Researcher: The target is the co-chaperone protein DjlA from Desulfobacterales, and the design is a 94-residue minibinder.

Target sequence: MGWMGKLVGGTIGFAIGGPLGAIFGAAFGHAFDSGAELDEKSGRQRLSTNEQHQLTFFVAAFSMLAKLVQTDGKVSPEEIDSIEGFMERDLRLTPQSRNVAVNIFRTALNAPGTFDDFAHQFHNRFHNQPQMQEVMIDILLRVAVSDGSMTASEENLILSAVKIFNFSQVRYEQLKSQYVQTADKAYAVLGCHPDDSDDQVKRCYRQRVQEYHPDKIAAKGLPDEFTRFAQDKFREIQDAWDQIKAARGIK

Starting binder: GVEEMLEELEEMYEEFDEMVEDALEEEDLEEFKEMFKNIKDLYSKIQYLRHAILDEMERQGIDTSETREKFAEALEENVDALFKLRRKLKELKQ

The predicted pose of the binder on its target:
Amino acid sequence: MGWMGKLVGGTIGFAIGGPLGAIFGAAFGHAFDSGAELDEKSGRQRLSTNEQHQLTFFVAAFSMLAKLVQTDGKVSPEEIDSIEGFMERDLRLTPQSRNVAVNIFRTALNAPGTFDDFAHQFHNRFHNQPQMQEVMIDILLRVAVSDGSMTASEENLILSAVKIFNFSQVRYEQLKSQYVQTADKAYAVLGCHPDDSDDQVKRCYRQRVQEYHPDKIAAKGLPDEFTRFAQDKFREIQDAWDQIKAARGIK
Amino acid sequence: GVEEMLEELEEMYEEFDEMVEDALEEEDLEEFKEMFKNIKDLYSKIQYLRHAILDEMERQGIDTSETREKFAEALEENVDALFKLRRKLKELKQ
Repeated sequence: MGWMGKLVGGTIGFAIGGPLGAIFGAAFGHAFDSGAELDEKSGRQRLSTNEQHQLTFFVAAFSMLAKLVQTDGKVSPEEIDSIEGFMERDLRLTPQSRNVAVNIFRTALNAPGTFDDFAHQFHNRFHNQPQMQEVMIDILLRVAVSDGSMTASEENLILSAVKIFNFSQVRYEQLKSQYVQTADKAYAVLGCHPDDSDDQVKRCYRQRVQEYHPDKIAAKGLPDEFTRFAQDKFREIQDAWDQIKAARGIK
Repeated sequence: GVEEMLEELEEMYEEFDEMVEDALEEEDLEEFKEMFKNIKDLYSKIQYLRHAILDEMERQGIDTSETREKFAEALEENVDALFKLRRKLKELKQ
């Protein structure tokens, strides 16, 4: 039984706290306001440590996305389409998960917390899990480029998260290169350059595989809703390596 | 003035709500697409007018804090409607 099922089933005995907790409480406060209404079916259910990580990640992702796409108190129809496309094509959310995500997103639009506030809280939770921080940066990048090129204001917010996470600038540039339209897309996916030696490209490949290995990221608290995103990345990495092996004649 | 702009905005909210309700009842994909496009256009005009109202209030020295809160709630409702329409578009294409 996952955190999503426990949320829909009534009440959860976990408080996120901070600005993310405020969003979660505002979005789902009616589910927590009266235990009496849900007494016979809901029961307060404790979240496992991994479920607590998953819930926190999920709330942080959609809260940060809301602040990422909002400009001067506005959200364009194109940005709504980008969020919907992300949920449908990249995450392939169930209707239940989509409704939860939309509720968090729209609530975060009016939340007093800033993008940086949410990034700080995320970092405090996941500071010892650099893979989760990388997945968050990847999510932000994927949405920022989804309707064309990333704007300067969107990149400035993502760079703020990079700084707050103490995330490597070199690693950020590698992630960003995946979303640039180039003739050398396979190399960009691996975070390397066509002029790199065979050995260097192999090292880049091995590093990328370790970052997105399905078993490892699932065990570190990635919500099930983001598993498809991570699996697709892992497949992209393997495909890029296969292309490069063929192009270079590597066995 | 501000009062006239607020009256215009309320009329646009009523029109938006009616258009959304009509679109949610529509079952023809091509008719729905046209309705959805018109709703997006009205939404953009609503956002423009909300900002024009805030700009005029600031020019006149009127406190905008309550108005900003009301507009933020309206934005949340508008965004929710657009997500519902996106879901319906997906269902009609199936």

Where does the binder sit?

Modeller: On a mostly helical site. The binder's second helix meets the target's loop around K74 and V75, and its third lies across the target's hydrophobic I80, I83, M87, V102, F105 and L109, which are bordered by charged residues such as D81 and R106. The structures are computed, and every change in binding is a prediction rather than a measurement.

Researcher: The first candidate is F83->N, in the binder's third helix. The phenylalanine rests against the target's I80, I83, M87, V102 and F105, and its backbone hydrogen-bonds to R98. What happens?

Modeller: Predicted affinity falls steeply, and the starting design remains the incumbent. The candidate has no reliable bound position, probably because a small polar amide cannot replace a ring among so many hydrophobic side chains.

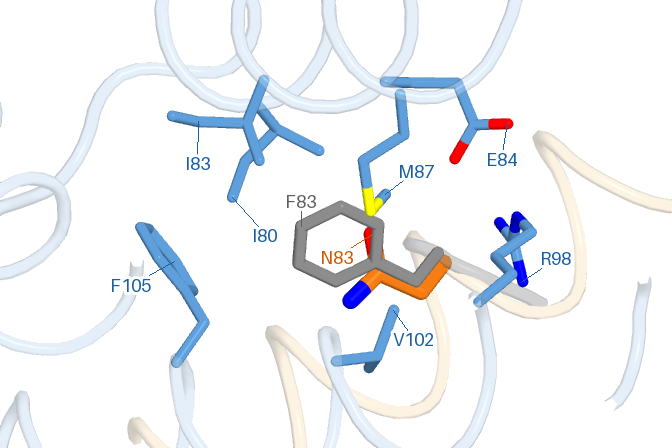
F83->N laid onto the earlier pose, with the old side chain gray, the new one orange and target residues, including I80, M87 and F105, blue. These views use one predicted model apiece and draw its polar contacts as dashes; the text follows the consensus of the predictions, so the two can differ.

Researcher: And D80->Y? The binder's aspartate lies against the target's R106 and forms a salt bridge with it.

Modeller: That brings a predicted gain, making this the incumbent. Tyrosine stays against R106 and also reaches the target's V102. The broader packing plausibly outweighs losing that salt bridge, another between binder K40 and target D81, and a hydrogen bond from binder A72's backbone to target N110.

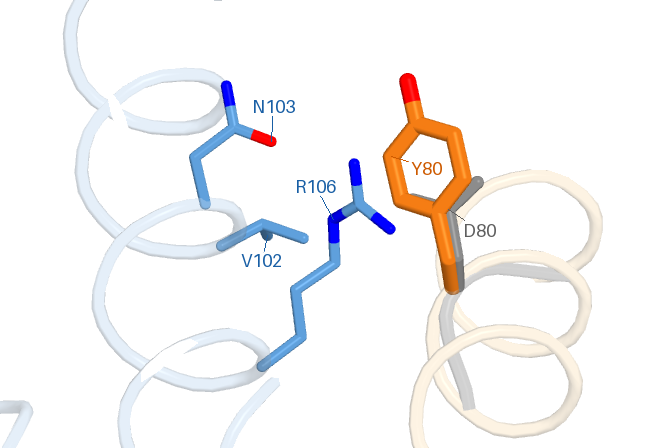
D80->Y beside the target's V102, N103 and R106.

Researcher: In the second helix, binder Q47 touches the target's K74 and hydrogen-bonds to the backbone of V75. What does Q47->E do?

Modeller: Predicted affinity rises, so E47 is carried forward with Y80. Glutamate has nearly the same shape and keeps both interactions, while binder L82 picks up target P77. A negative charge near K74 may help, although no salt bridge appears.

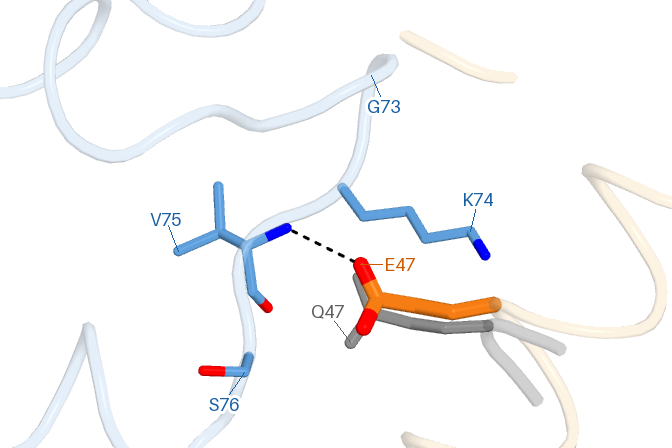
Q47->E with the target's G73, K74, V75 and S76.

Researcher: What about L9->I, in the binder's first helix, where leucine has no consistent contact with the target?

Modeller: Predicted affinity is essentially unchanged, and the incumbent stays. Isoleucine makes no lasting contact either. Some interactions shift elsewhere, but a conservative swap away from the interface would be expected to matter little.

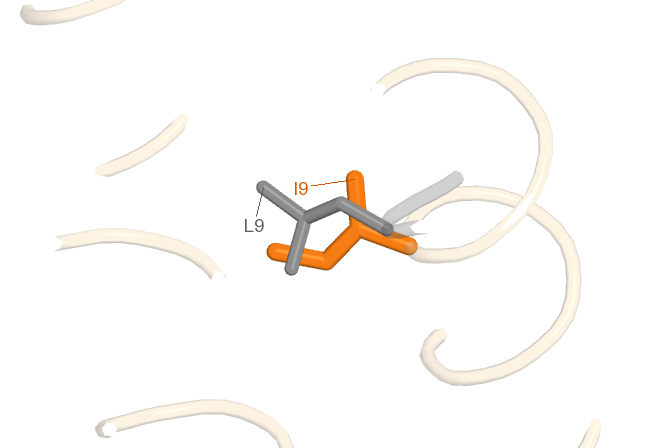
L9->I, with no target residue near enough to draw.

Researcher: E73->K reverses a charge in the third helix, where the glutamate only grazes the target's N110. How does it fare?

Modeller: Predicted affinity holds about level, and the edit is left behind. Lysine also just brushes N110, which suggests that neither charge is much involved in the interface.

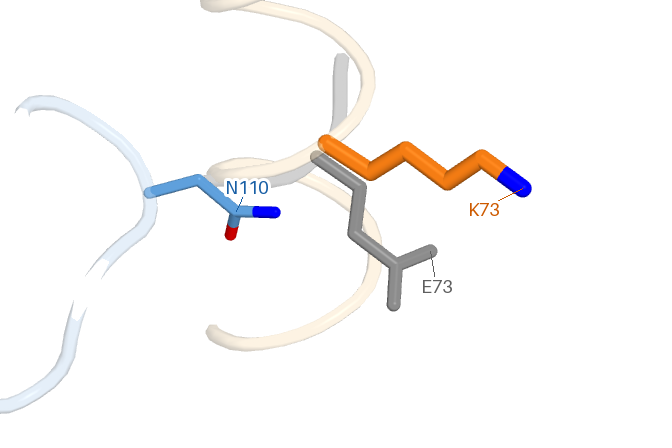
E73->K near the target's N110.

Researcher: F83->D puts an acid where the binder's ring meets the target's I80, M87, F105 and their neighbours. What follows?

Modeller: A large predicted loss, so F83 stays. No convincing complex emerges. Aspartate is short, and stripping water from its charge is costly, which likely makes it a poor partner for this oily patch.

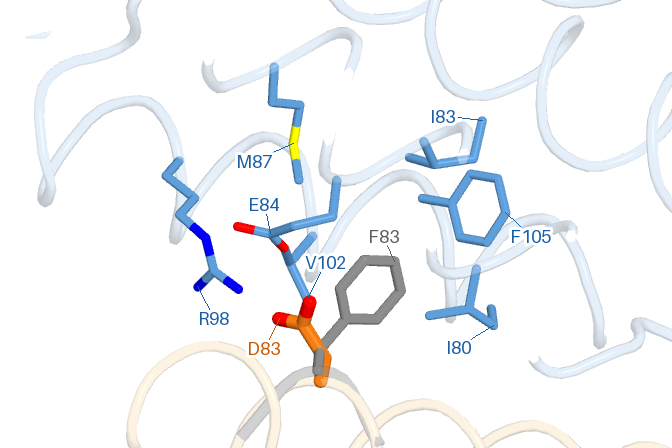
F83->D laid onto the earlier pose, among the target's I80, I83, M87, V102 and F105.

Researcher: Binder L75, in the third helix, makes only glancing contact with the target's Q70 and G73. What comes of L75->S?

Modeller: Predicted affinity falls sharply, and the incumbent keeps leucine. Serine merely skims the target's N110, while binder E76 loses its salt bridge to target R106 and its hydrogen bond to N110, gaining a backbone hydrogen bond to R106. Leucine's own contacts don't explain so large a change. It may support the helix packing that positions its neighbours.

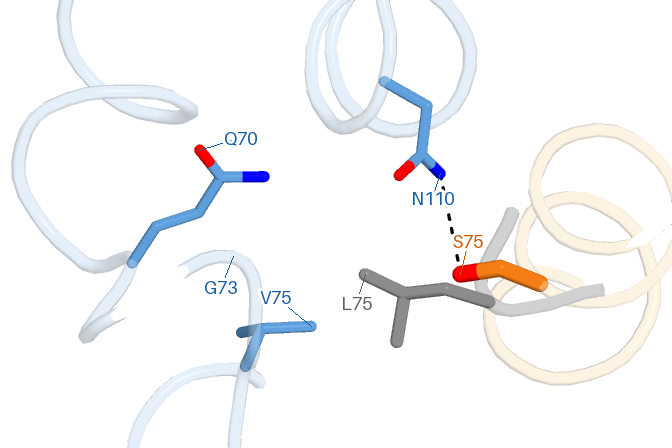
L75->S with the target's Q70, G73, V75 and N110.

Researcher: Y80->L replaces the binder tyrosine that lies against the target's V102 and R106. What is the result?

Modeller: A predicted loss, so Y80 is retained. Leucine touches R106 but misses V102, as aspartate did. Hydrophobicity alone seems insufficient, and the longer, flat ring probably helps by spanning both residues.

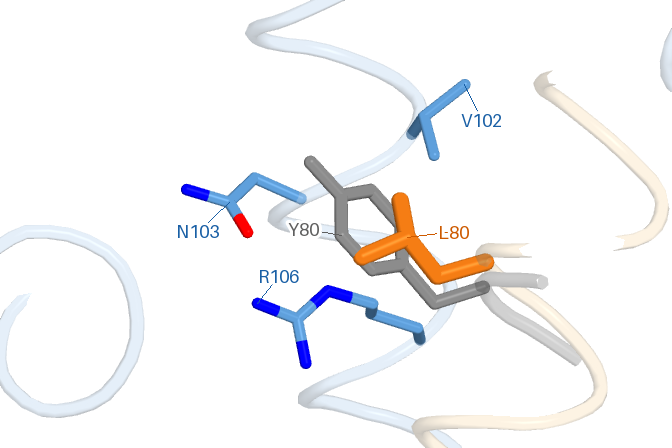
Y80->L beside the target's V102, N103 and R106.

Researcher: A72->G removes a methyl group from the third helix, where the alanine sits against the target's N110. How does that compare?

Modeller: Predicted affinity rises, and G72 joins E47 and Y80 in the incumbent. Glycine hardly reaches N110. Binder F83 adds contact with target E84, while binder E76 loses its salt bridge to target R106. The helix may settle a little differently, but the contacts give no clear explanation.

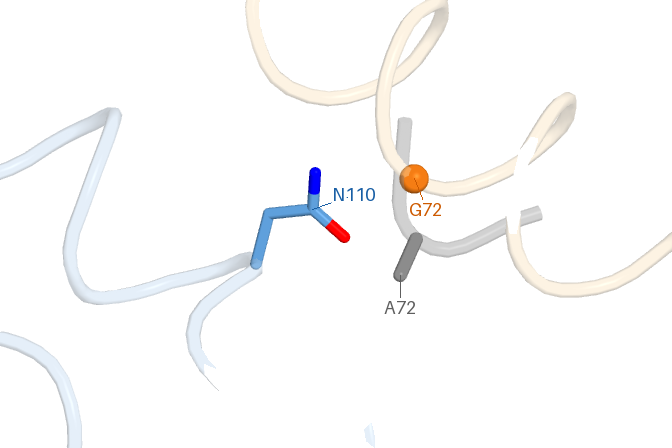
A72->G next to the target's N110.

Researcher: F83->W enlarges the binder ring that now touches the target's I80, I83, E84, M87, V102 and F105. Where does that lead?

Modeller: To a large predicted loss, leaving the incumbent in place. Tryptophan touches the same residues, but the backbone hydrogen bond to target R98 disappears. Binder V79 also parts from target F105, and binder L82 from target I80. The extra bulk probably keeps the helix from seating closely.

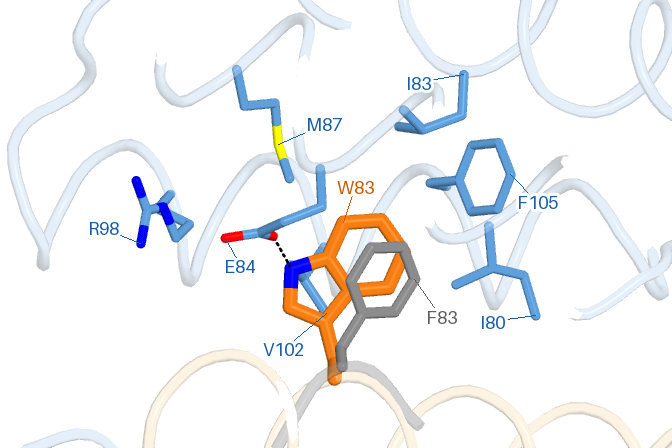
F83->W among the target's I80, I83, E84, M87, R98, V102 and F105.

Researcher: And F83->K, which puts a long, flexible side chain in place of the ring on that same hydrophobic patch?

Modeller: Predicted affinity falls a long way, and phenylalanine is kept. The candidate cannot be placed with confidence, perhaps because lysine brings a charge into nonpolar surroundings. Together with asparagine, aspartate and tryptophan, it suggests that both hydrophobicity and size matter here.

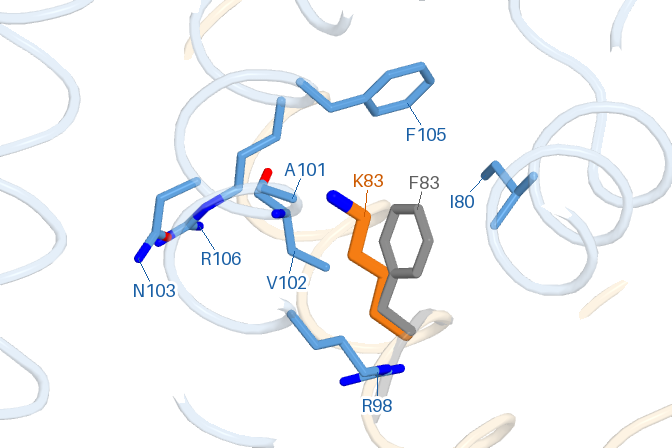
F83->K laid onto the earlier pose, near the target's I80, R98, V102 and F105.

Researcher: A helical turn away, binder V79 nestles against the target's I80, F105, R106 and L109. What does V79->M give?

Modeller: A heavy predicted loss, so valine stays. There is no trustworthy bound arrangement to inspect. Methionine is also hydrophobic, so the likely trouble is its length, in a space suited to a compact, branched side chain.

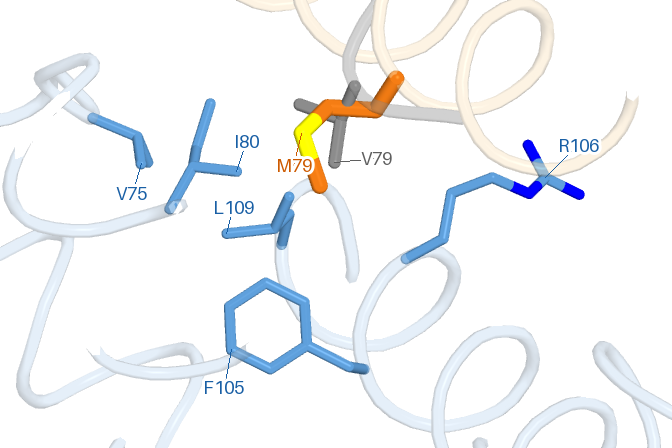
V79->M with the target's V75, I80, F105, R106 and L109.

Researcher: At the target's loop, binder E47 touches K74 and hydrogen-bonds to V75's backbone. What about E47->Y?

Modeller: Predicted affinity falls markedly, and the incumbent keeps glutamate. Tyrosine still touches K74, but bonds to that residue's backbone instead of V75's, and binder H51 loses its contact with K74. The ring likely disturbs a fit that glutamine and glutamate both allow.

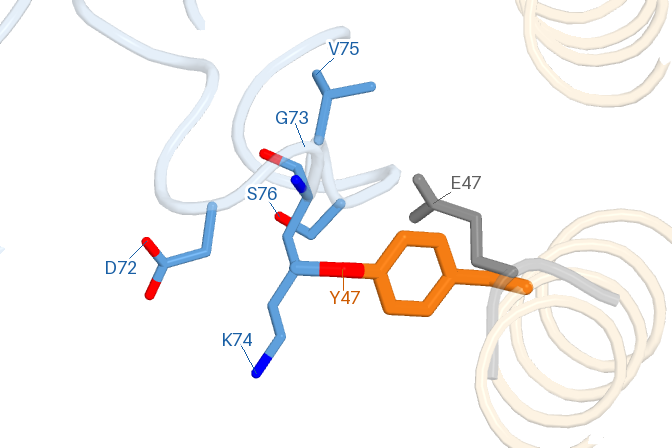
E47->Y beside the target's loop from D72 to S76.

Researcher: E76->D shortens an acid in the third helix. The glutamate lies along the target's R106, T107 and N110, and hydrogen-bonds to N110. What changes?

Modeller: The candidate shows a predicted loss and is set aside. Aspartate forms a salt bridge with R106 but no longer reaches T107 or N110. Binder G72 gains a backbone hydrogen bond to N110, yet binder E77 loses its own bridge to R106, and binder V79 slips off target F105. With the charge unchanged, reach seems to be the difference.

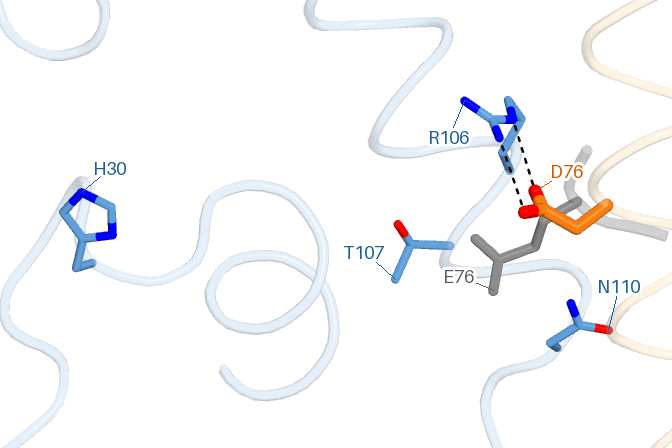
E76->D with the target's H30, R106, T107 and N110.

Researcher: Which design comes out best overall?

Modeller: The one carrying Q47->E, A72->G and D80->Y. It shows a large predicted gain over the start, and its interface is modelled with confidence.

Final binder: GVEEMLEELEEMYEEFDEMVEDALEEEDLEEFKEMFKNIKDLYSKIEYLRHAILDEMERQGIDTSETREKFGEALEENVYALFKLRRKLKELKQ

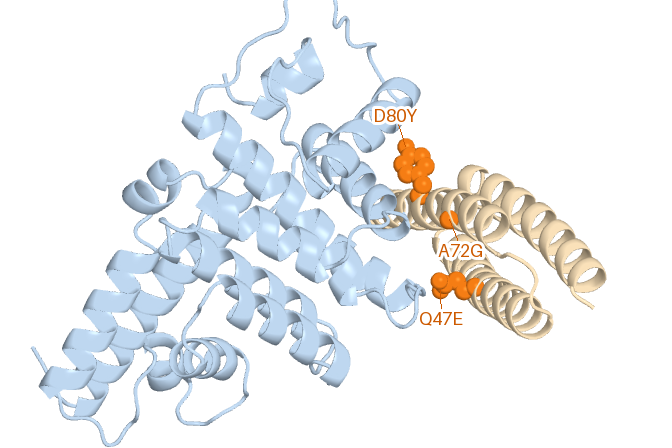
The whole final complex, with the target pale blue, the binder pale orange and the edits Q47->E, A72->G and D80->Y as orange spheres.

Researcher: So what does this target want from a binder?

Modeller: The predictions favor a closely fitted hydrophobic centre on the binder's third helix, with phenylalanine at 83 and compact valine at 79. Beside it, they favor tyrosine at 80 to span the target's V102 and R106, and glutamate at 76, long enough to reach target N110. Leucine at binder position 75 and glycine at 72 are preferred despite little direct contact.

At the target's loop, they favor glutamate at binder position 47, flanked by Y43 and H51, all hydrogen-bonding to the target's backbone. Binder K40 and R86 pair with target D81, and binder K90 with target E88, though no edit tests those positions.

The predictions argue against polar, charged or larger side chains at binder position 83, extra length at 79, serine at 75, a bulky ring at 47, leucine at 80 and a shorter acid at 76.